User: The target is the Phage-Barnase-EndoU-ColicinE5/D-RelE like nuclease 3 domain-containing protein from Eubacteriales.

Target sequence: MKTLNPNWNDLKKIAATRVPELLYQTEYSFVGLIDLNHHTISRCRLDAKSGEDFLTSTDSYERICELMKRLHIPPVDYDYFDSHNPLTKVKHALDTHGNYSYTLHHVKNNKEQIVRYNFVYFDKEQQLVLSTIQDISYLAYQDFVTGDLNRIGF

Starting nanobody binder, numbered sequentially along the chain: QVQLVESGGGSVQAGGSLRLSCAASGSISSFDVMGWYRQAPGKQRELVAAILINGGLMYADFVKGRFTISRDNAKNTVYLQMNSLKPEDTAVYYCKAEKLNWFGPLPDPNYWGQGTQVTVSS

Predicted starting complex, target first:
Amino acid sequence: MKTLNPNWNDLKKIAATRVPELLYQTEYSFVGLIDLNHHTISRCRLDAKSGEDFLTSTDSYERICELMKRLHIPPVDYDYFDSHNPLTKVKHALDTHGNYSYTLHHVKNNKEQIVRYNFVYFDKEQQLVLSTIQDISYLAYQDFVTGDLNRIGF
Amino acid sequence: QVQLVESGGGSVQAGGSLRLSCAASGSISSFDVMGWYRQAPGKQRELVAAILINGGLMYADFVKGRFTISRDNAKNTVYLQMNSLKPEDTAVYYCKAEKLNWFGPLPDPNYWGQGTQVTVSS
Repeated sequence: MKTLNPNWNDLKKIAATRVPELLYQTEYSFVGLIDLNHHTISRCRLDAKSGEDFLTSTDSYERICELMKRLHIPPVDYDYFDSHNPLTKVKHALDTHGNYSYTLHHVKNNKEQIVRYNFVYFDKEQQLVLSTIQDISYLAYQDFVTGDLNRIGF
Repeated sequence: QVQLVESGGGSVQAGGSLRLSCAASGSISSFDVMGWYRQAPGKQRELVAAILINGGLMYADFVKGRFTISRDNAKNTVYLQMNSLKPEDTAVYYCKAEKLNWFGPLPDPNYWGQGTQVTVSS
């Protein structure tokens, strides 16, 4: 069961305008909007046309994290993911540093990727967080001769 | 478009068992998550159990080993074996099918069944 933000209709309108402005530089594999107060995450439809809902697929943040873990994260990395994904950790990092990111492996179609999770406040007063996932494997492959894929620095 | 039809609900005394079935009109192997949810009057719908495309299983804490989710891909059917039933398990049980497409076009298709009533008398 998902609990929606009471200002949902206004949020949809503002997000449709503001979210693309925040993403102007990079292609992202996933873009979502987290409501810290209601513990929800909504998918942003960057391809939404006029009249279509920009925010969709709203679900429990913790449920989505658990599904992502079980479907896409190697079991050796479960403790790492569990230590980084809690919203209390995200909020603390955002309140302290203004942004938050972490990097780990995903498995999709039996192929490994290196992905970066990023978080930044969309609206701090309303406790709304913009969340993105980027495939950054291309940067790791620049050092493939040495085999230093476990060194994830960007 | 996929349709989900639940069956196997009914009335049972506490301690009894029921087996719910969710028959899909299409292939269930195309969904990332198949699951059972329940809703008692005046309460929010809540997860009971889920089975993931890779075989992973998820159970709500209140299940405590009493329920088992399974699937038969050849019959396009998901099952919930419910043992040691308690009056608190009384609810309408719904089947759900989900495709989680984090990196593809939206929306992600989600389908619900119509629900089947489970009533457990003390």

Model: All structures and binding outcomes here are computational estimates, and none has been measured.

User: Would changing the binder's aspartate 32 to leucine hurt its grip on the target?

Model: Yes, it is predicted to weaken binding greatly. Asp32, in the binder's CDR1 loop, only grazes target Leu71, yet the leucine mutant has no reliable bound structure. So light a contact does not explain the loss.

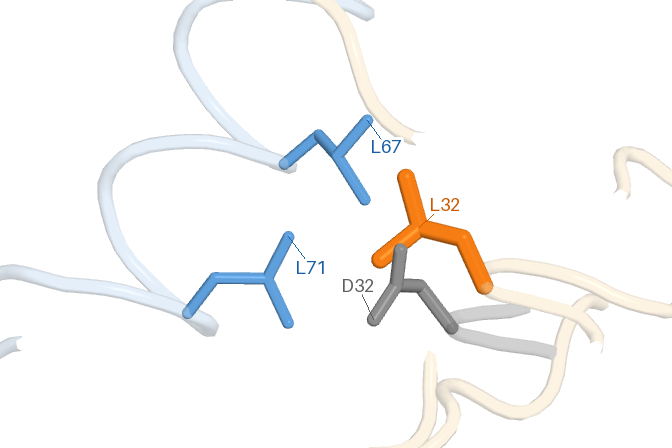
Aspartate 32 to leucine near target Leu67 and Leu71, with the old side chain gray, the new one orange and target residues blue. Only one of the repeated predictions is pictured each time, with dashes for its possible hydrogen bonds; the text goes by what most predictions agree on, which may be fewer bonds.

User: Can you tell me whether leucine 106 to glycine damages the interface?

Model: No, binding likely benefits greatly, and this mutant becomes the parent sequence. Leu106 in CDR3 rests against target Arg45, whereas Gly106 hydrogen-bonds through its backbone to target Arg43 and Asp47. Glycine's small size and flexibility probably let the backbone approach these polar residues, outweighing the lost packing of binder Leu100 against target Leu67.

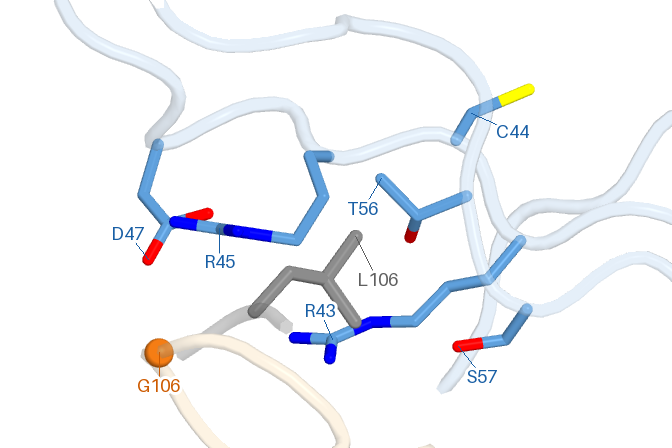
Leucine 106 to glycine, with target Arg43, Arg45 and Asp47.

User: Would you expect proline 107 to arginine to destabilise the complex?

Model: Yes, the complex is likely destabilised. Pro107 in CDR3 lightly touches target Arg43 and Arg45, and arginine only brushes Arg43. Although binder Leu100 regains target Leu67, losing proline's rigidity or adding positive charge beside these arginines may cost more.

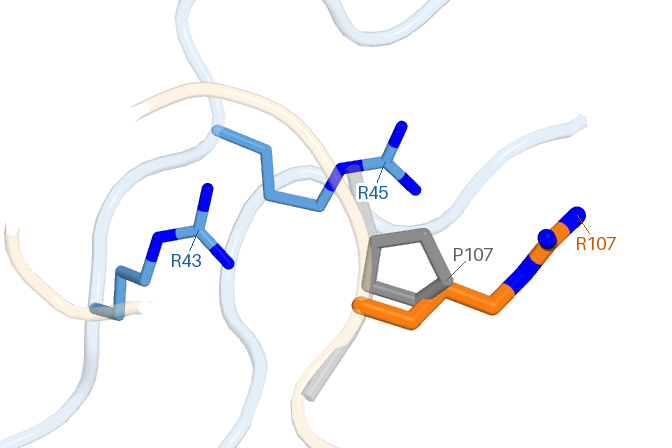
Proline 107 to arginine, with target Arg43 and Arg45.

User: Would methionine 58 to lysine hurt the binder's grip?

Model: Yes, predicted binding is much weaker. Met58 in CDR2 lies against Glu66, Leu67 and Arg70 on a target helix, while the lysine mutant cannot be placed with confidence. Repulsion from target Arg63 and Arg70 is a plausible cause.

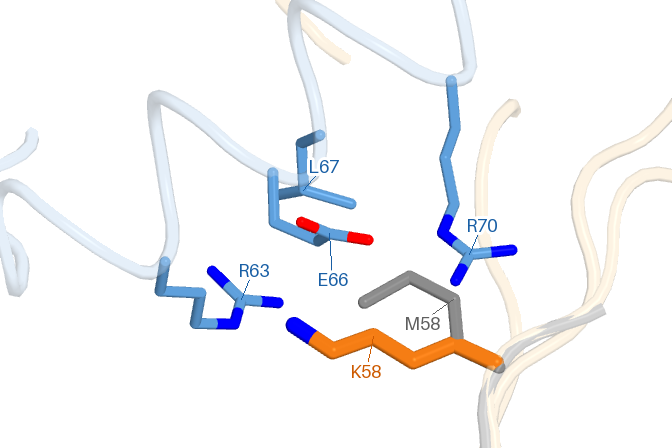
Methionine 58 to lysine, overlaid on the parent's pose, with target Arg63, Glu66, Leu67 and Arg70.

User: Does glycine 104 to aspartate damage the interface?

Model: Yes, binding is predicted to suffer. This CDR3 position keeps its backbone hydrogen bond to target Arg43 and gains a salt bridge with target Lys108, but binder Gly106 loses its bond to target Asp47. The new charge pair apparently does not repay the disturbance to the loop.

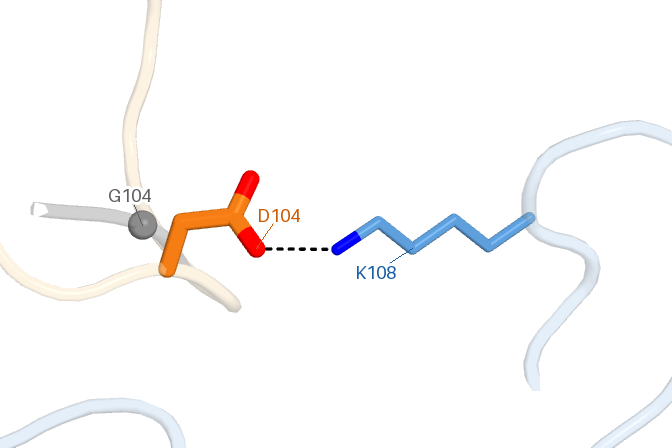
Glycine 104 to aspartate, with target Lys108.

User: Would isoleucine 53 to proline, asparagine 54 to valine and glutamate 98 to leucine together destabilise the complex?

Model: Yes, it is likely to be severely destabilised, and no dependable binding pose emerges. In the parent's CDR2, Ile53 grazes target Leu71 and Asn54 hydrogen-bonds to the backbone of target Arg70. Glu98 in CDR3 forms a salt bridge with target Arg63, though it sits near the like-charged target Asp59. Hydrophobic side chains cannot make those polar bonds, and proline may distort CDR2, but no substitution can be blamed individually.

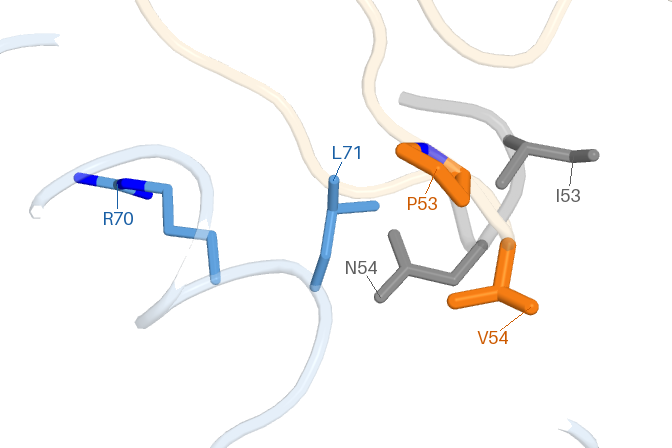
Asparagine 54 to valine and isoleucine 53 to proline, overlaid on the parent's pose, with target Arg70 and Leu71.

User: Would asparagine 54 to aspartate hurt the grip?

Model: Yes, it is expected to weaken binding sharply. The hydrogen bond to the backbone of target Arg70 disappears, leaving a faint touch. Binder Met58 also loses Arg70, though binder Leu100 gains target Leu67. Asparagine probably donates a hydrogen to a backbone carbonyl here, which charged aspartate cannot do despite its similar shape.

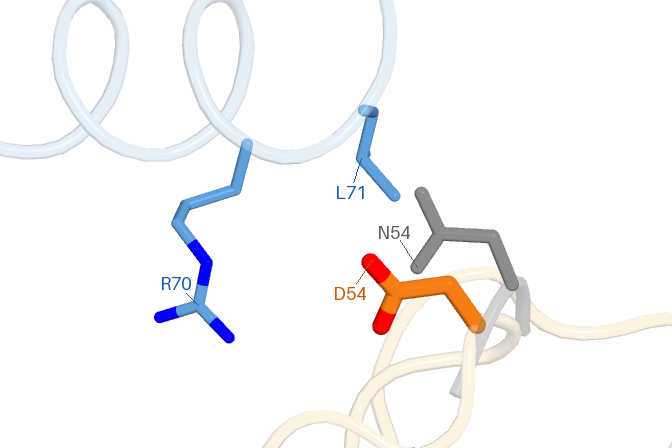
Asparagine 54 to aspartate, with target Arg70 and Leu71.

User: Can you tell me whether isoleucine 53 to valine, glycine 104 to tyrosine and glycine 106 to threonine damage the interface?

Model: Yes, predicted binding suffers badly. Binder Val53 still grazes target Leu71, and Tyr104 keeps the backbone bond to target Arg43, but Thr106 loses the bonds to target Arg43 and Asp47. Binder Phe103 leaves target Met68, His72 and His106 while gaining a backbone bond to target Ser29, and binder Leu100 picks up target Leu67. Replacing the glycines may reshape CDR3, though the individual effects cannot be separated.

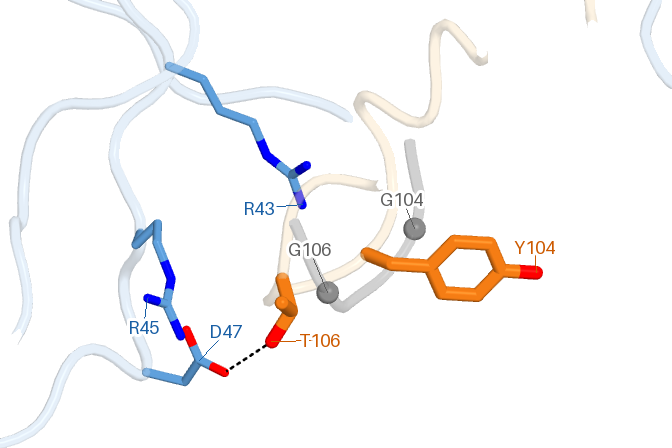
Glycine 106 to threonine and glycine 104 to tyrosine, with target Arg43, Arg45 and Asp47.

User: Would you expect leucine 100 to tyrosine to destabilise the complex?

Model: No, the complex is likely stabilised, and Tyr100 joins Gly106 in the parent sequence. Leu100 in CDR3 only skims target Leu67 and Leu71. Tyrosine packs against Leu67 and hydrogen-bonds to target Arg63, so a ring with a polar tip seems to suit this partly hydrophobic, partly charged helix.

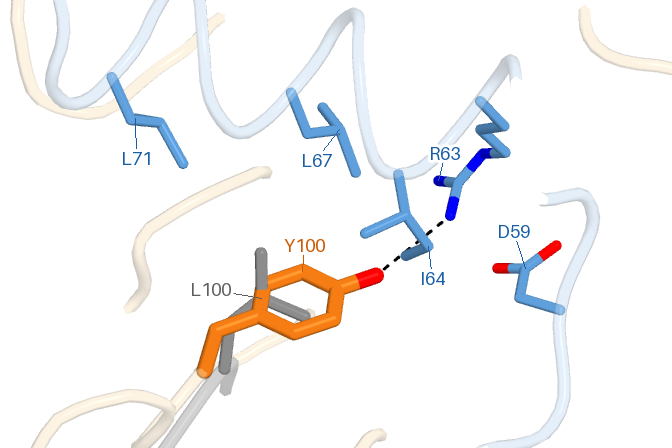
Leucine 100 to tyrosine, with target Arg63, Leu67 and Leu71.

User: Would aspartate 32 to glycine hurt the binder's grip?

Model: Yes, modelled binding weakens drastically. Binder Asp32 now sits against target Leu71, and with glycine no convincing complex is predicted. Since leucine also fares poorly, aspartate may help shape CDR1 in a way these contacts do not reveal.

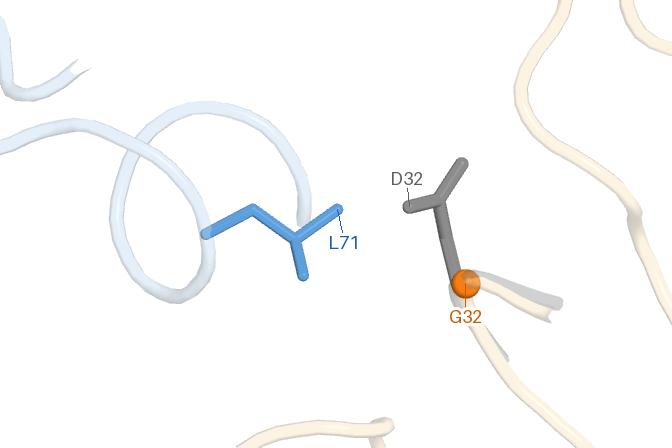
Aspartate 32 to glycine, overlaid on the parent's pose, with target Leu71.

User: Do leucine 57 to aspartate, phenylalanine 103 to leucine and proline 105 to tyrosine damage the interface?

Model: Yes, binding is expected to suffer heavily. Phe103 in CDR3 nestles among target Ser29, Phe30, Met68, His72, His106 and Lys108, whereas Leu103 reaches only target Tyr28 and Ser29. Binder Pro105 skims target Arg43 and Asp47, while Tyr105 meets target Leu46. In CDR2, Asp57 lacks the parent's backbone bond to target Arg70. Despite some new hydrogen bonds, binder Asn101 loses target Arg43 and binder Trp102 loses target Ile64 and Leu67, suggesting that the combination unseats CDR3.

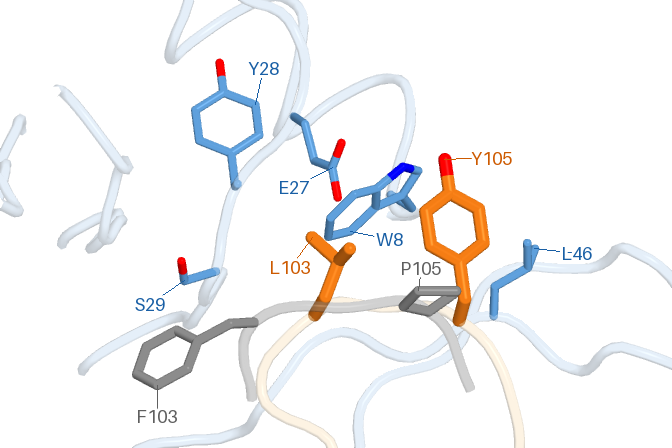
Phenylalanine 103 to leucine and proline 105 to tyrosine, with the parent overlaid on the new pose beside target Tyr28, Ser29 and Leu46.

User: Would methionine 58 to leucine, tryptophan 102 to phenylalanine and proline 107 to arginine destabilise the complex?

Model: Yes, a large destabilisation is predicted, and the binder shifts. Trp102 in CDR3 contacts target Phe30, Ile64, Leu67, Met68, Leu71 and His72, and phenylalanine trades His72 for target Arg43. Binder Leu58 loses methionine's contact with target Arg70. Binder Arg107 gains a salt bridge to target Asp47 and packing against target Phe54, but binder Leu57, Asn101 and Phe103 lose their original backbone bonds. The shift may cost more than the new contacts return, with no single substitution clearly responsible.

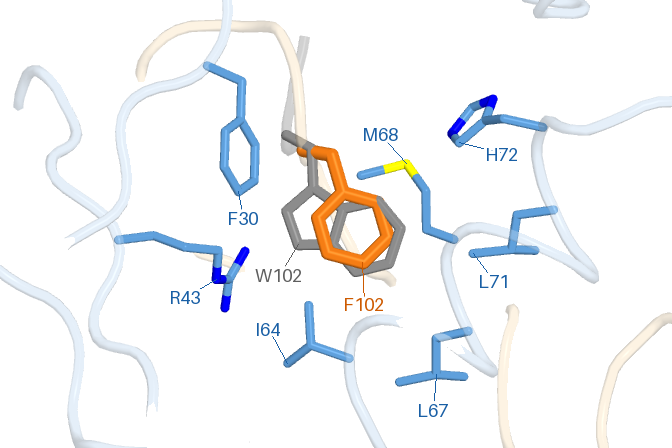
Tryptophan 102 to phenylalanine, with target Phe30, Arg43, Ile64, Leu67, Met68, Leu71 and His72.

User: Would leucine 52 to phenylalanine, phenylalanine 103 to leucine and proline 105 to glycine hurt the grip?

Model: Yes, predicted binding falls steeply, leaving no trustworthy pose. Leu52 in CDR2 normally fits against target Arg70 and Leu71. Crowding there, a smaller side chain in the Phe103 pocket and a looser CDR3 without Pro105 could each contribute.

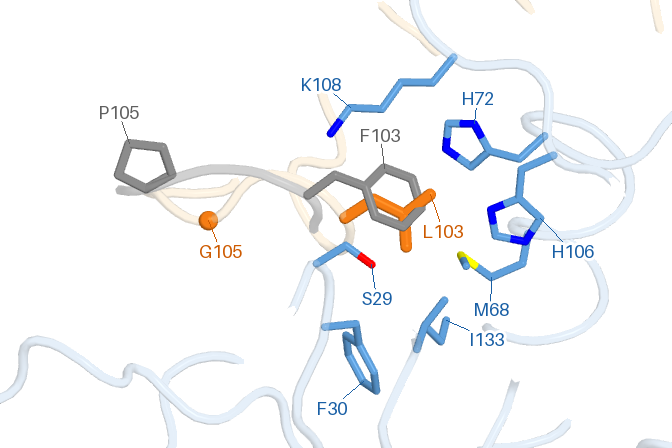
Phenylalanine 103 to leucine and proline 105 to glycine, with target Phe30, Met68, His72 and His106.

User: Can you tell me whether aspartate 32 to asparagine, tyrosine 100 to phenylalanine and tryptophan 102 to tyrosine damage the interface?

Model: Yes, computed binding suffers greatly, and the binder's placement becomes uncertain. Binder Phe100 lacks the hydroxyl for bonding to target Arg63, Tyr102 offers the hydrophobic patch a smaller ring, and Asn32 removes a charge beside target Leu71. Each looks conservative, and which matters most is unresolved.

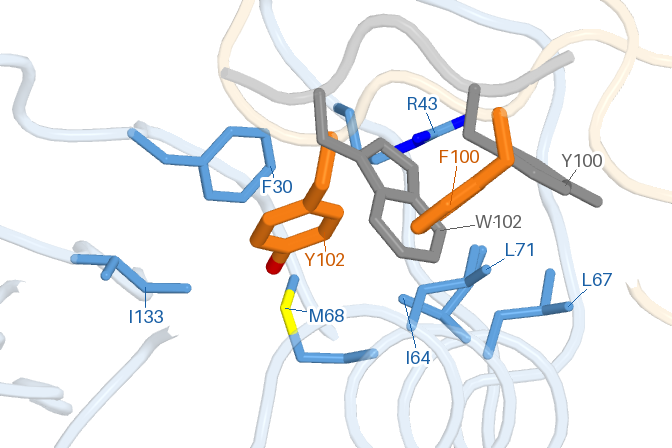
Tryptophan 102 to tyrosine and tyrosine 100 to phenylalanine, with target Phe30, Ile64, Leu67, Met68 and Leu71.

User: Would you expect leucine 57 to aspartate alone to destabilise the complex?

Model: No, predicted stability stays about the same, and the parent sequence keeps leucine. Either residue hydrogen-bonds to target Arg70 through its own backbone, which probably explains why the side chain matters little.

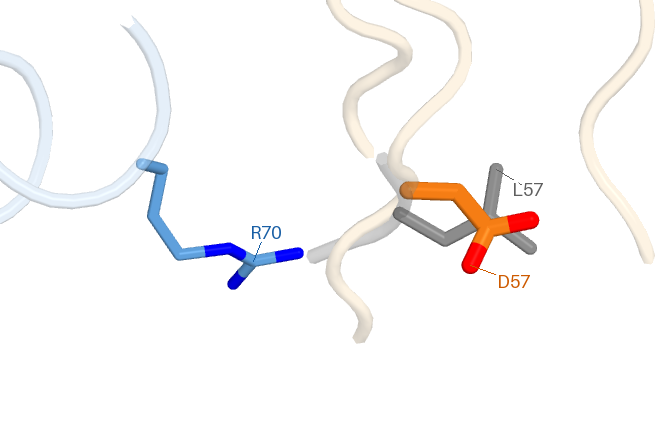
Leucine 57 to aspartate, with target Arg70.

User: Would phenylalanine 103 to leucine alone hurt the grip?

Model: Yes, binding is predicted to be far weaker. Leucine retains target Met68, His72, His106 and Lys108 but loses Ser29 and Phe30. Neighbouring binder Trp102 also loses target Leu67, Leu71 and His72 while gaining Ile41. The phenyl ring seems both to fill its own pocket and to position the tryptophan.

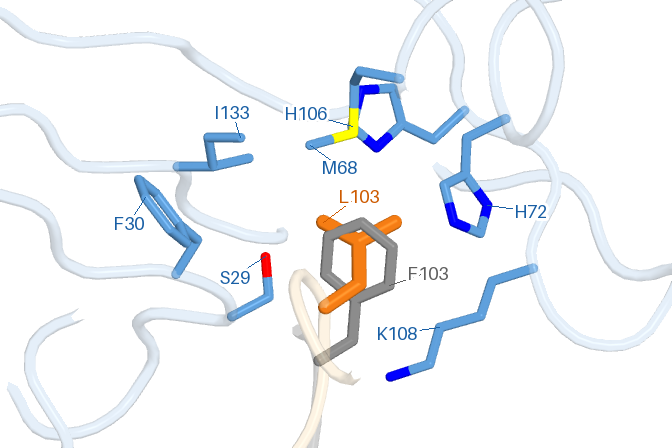
Phenylalanine 103 to leucine, with target Ser29, Phe30, Met68, His72, His106 and Lys108.

User: Do glycine 56 to tyrosine, methionine 58 to aspartate and asparagine 110 to phenylalanine damage the interface?

Model: No, binding is predicted to benefit, and all three enter the parent sequence. Where Gly56 in CDR2 has no lasting contact, tyrosine hydrogen-bonds to target Glu66 and lies against target Arg70. Binder Asp58 gives up methionine's packing against Arg70, and Phe110 in CDR3 just reaches target Ser57, which asparagine does not. Binder Leu52 gains target Leu67, while binder Leu57 loses its bond to Arg70. The new contacts centre on Tyr56, but the gain can only be assigned to the group.

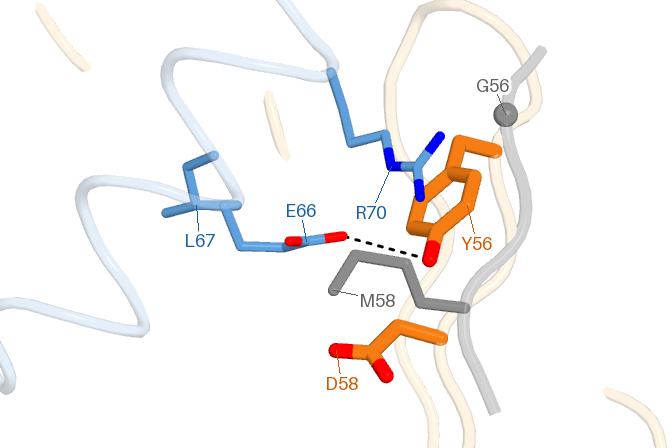
Methionine 58 to aspartate and glycine 56 to tyrosine, with target Glu66, Leu67 and Arg70.

User: Would you expect glycine 106 to glutamine to destabilise the complex?

Model: Yes, it is likely much less stable. Glutamine loses the backbone bonds to target Arg43 and Asp47, merely brushing the latter. Binder Phe103 loses target Phe30 and Met68, and binder Trp102 loses target Leu71 while gaining a hydrogen bond to target His72. As with leucine and threonine, a side chain here appears to hinder the backbone's close approach.

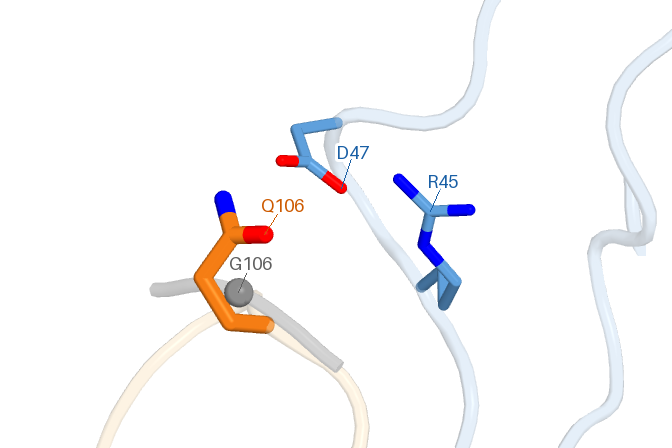
Glycine 106 to glutamine, with target Arg45 and Asp47.

User: Which design is best overall, and what does this target want from a binder?

Model: The best carries leucine 106 to glycine, leucine 100 to tyrosine, glycine 56 to tyrosine, methionine 58 to aspartate and asparagine 110 to phenylalanine. It is predicted to bind far better than the starting nanobody, with a confidently modelled interface.

Final sequence: QVQLVESGGGSVQAGGSLRLSCAASGSISSFDVMGWYRQAPGKQRELVAAILINGYLDYADFVKGRFTISRDNAKNTVYLQMNSLKPEDTAVYYCKAEKYNWFGPGPDPFYWGQGTQVTVSS

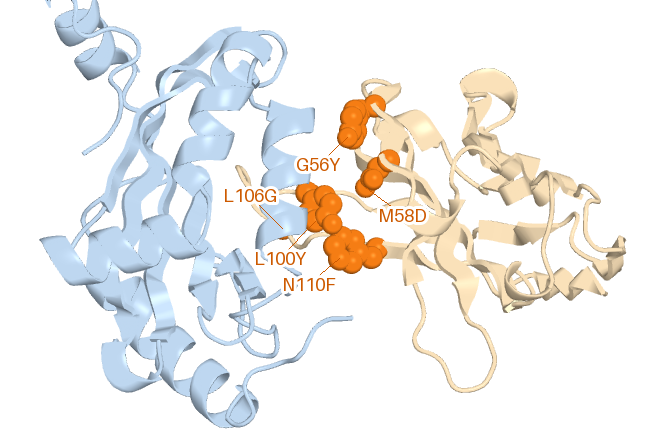
The whole final complex, with the target pale blue, the binder pale orange and side chains that differ from the start as orange spheres.

The predictions favor large aromatics at binder positions 102 and 103: tryptophan against target Phe30 and the helix from Ile64 to His72, and phenylalanine between that helix and the strands bearing Ser29, His106 and Lys108. Beside them, the backbones of binder Asn101, Gly104 and Gly106 bond to target Arg43, with Gly106 also reaching target Asp47. Binder Pro107 rests on target Arg45, and binder Asp108 forms a salt bridge with Arg43.

Along the target helix, they favor packing combined with well-placed polar groups. Binder Tyr100 and Glu98 engage target Arg63, binder Asn54 bonds to the backbone of target Arg70, and binder Leu52 and Asp32 cover target Leu71. Binder Tyr56, favored together with Asp58 and Phe110, reaches target Glu66, while position 57 accepts leucine or aspartate.

On the binder, the predictions argue against replacing Gly104, Gly106 or Asp32, shrinking Phe103, removing the hydrogen-bond donor at 54, or placing positive charge at 58 or 107 near the target's arginines.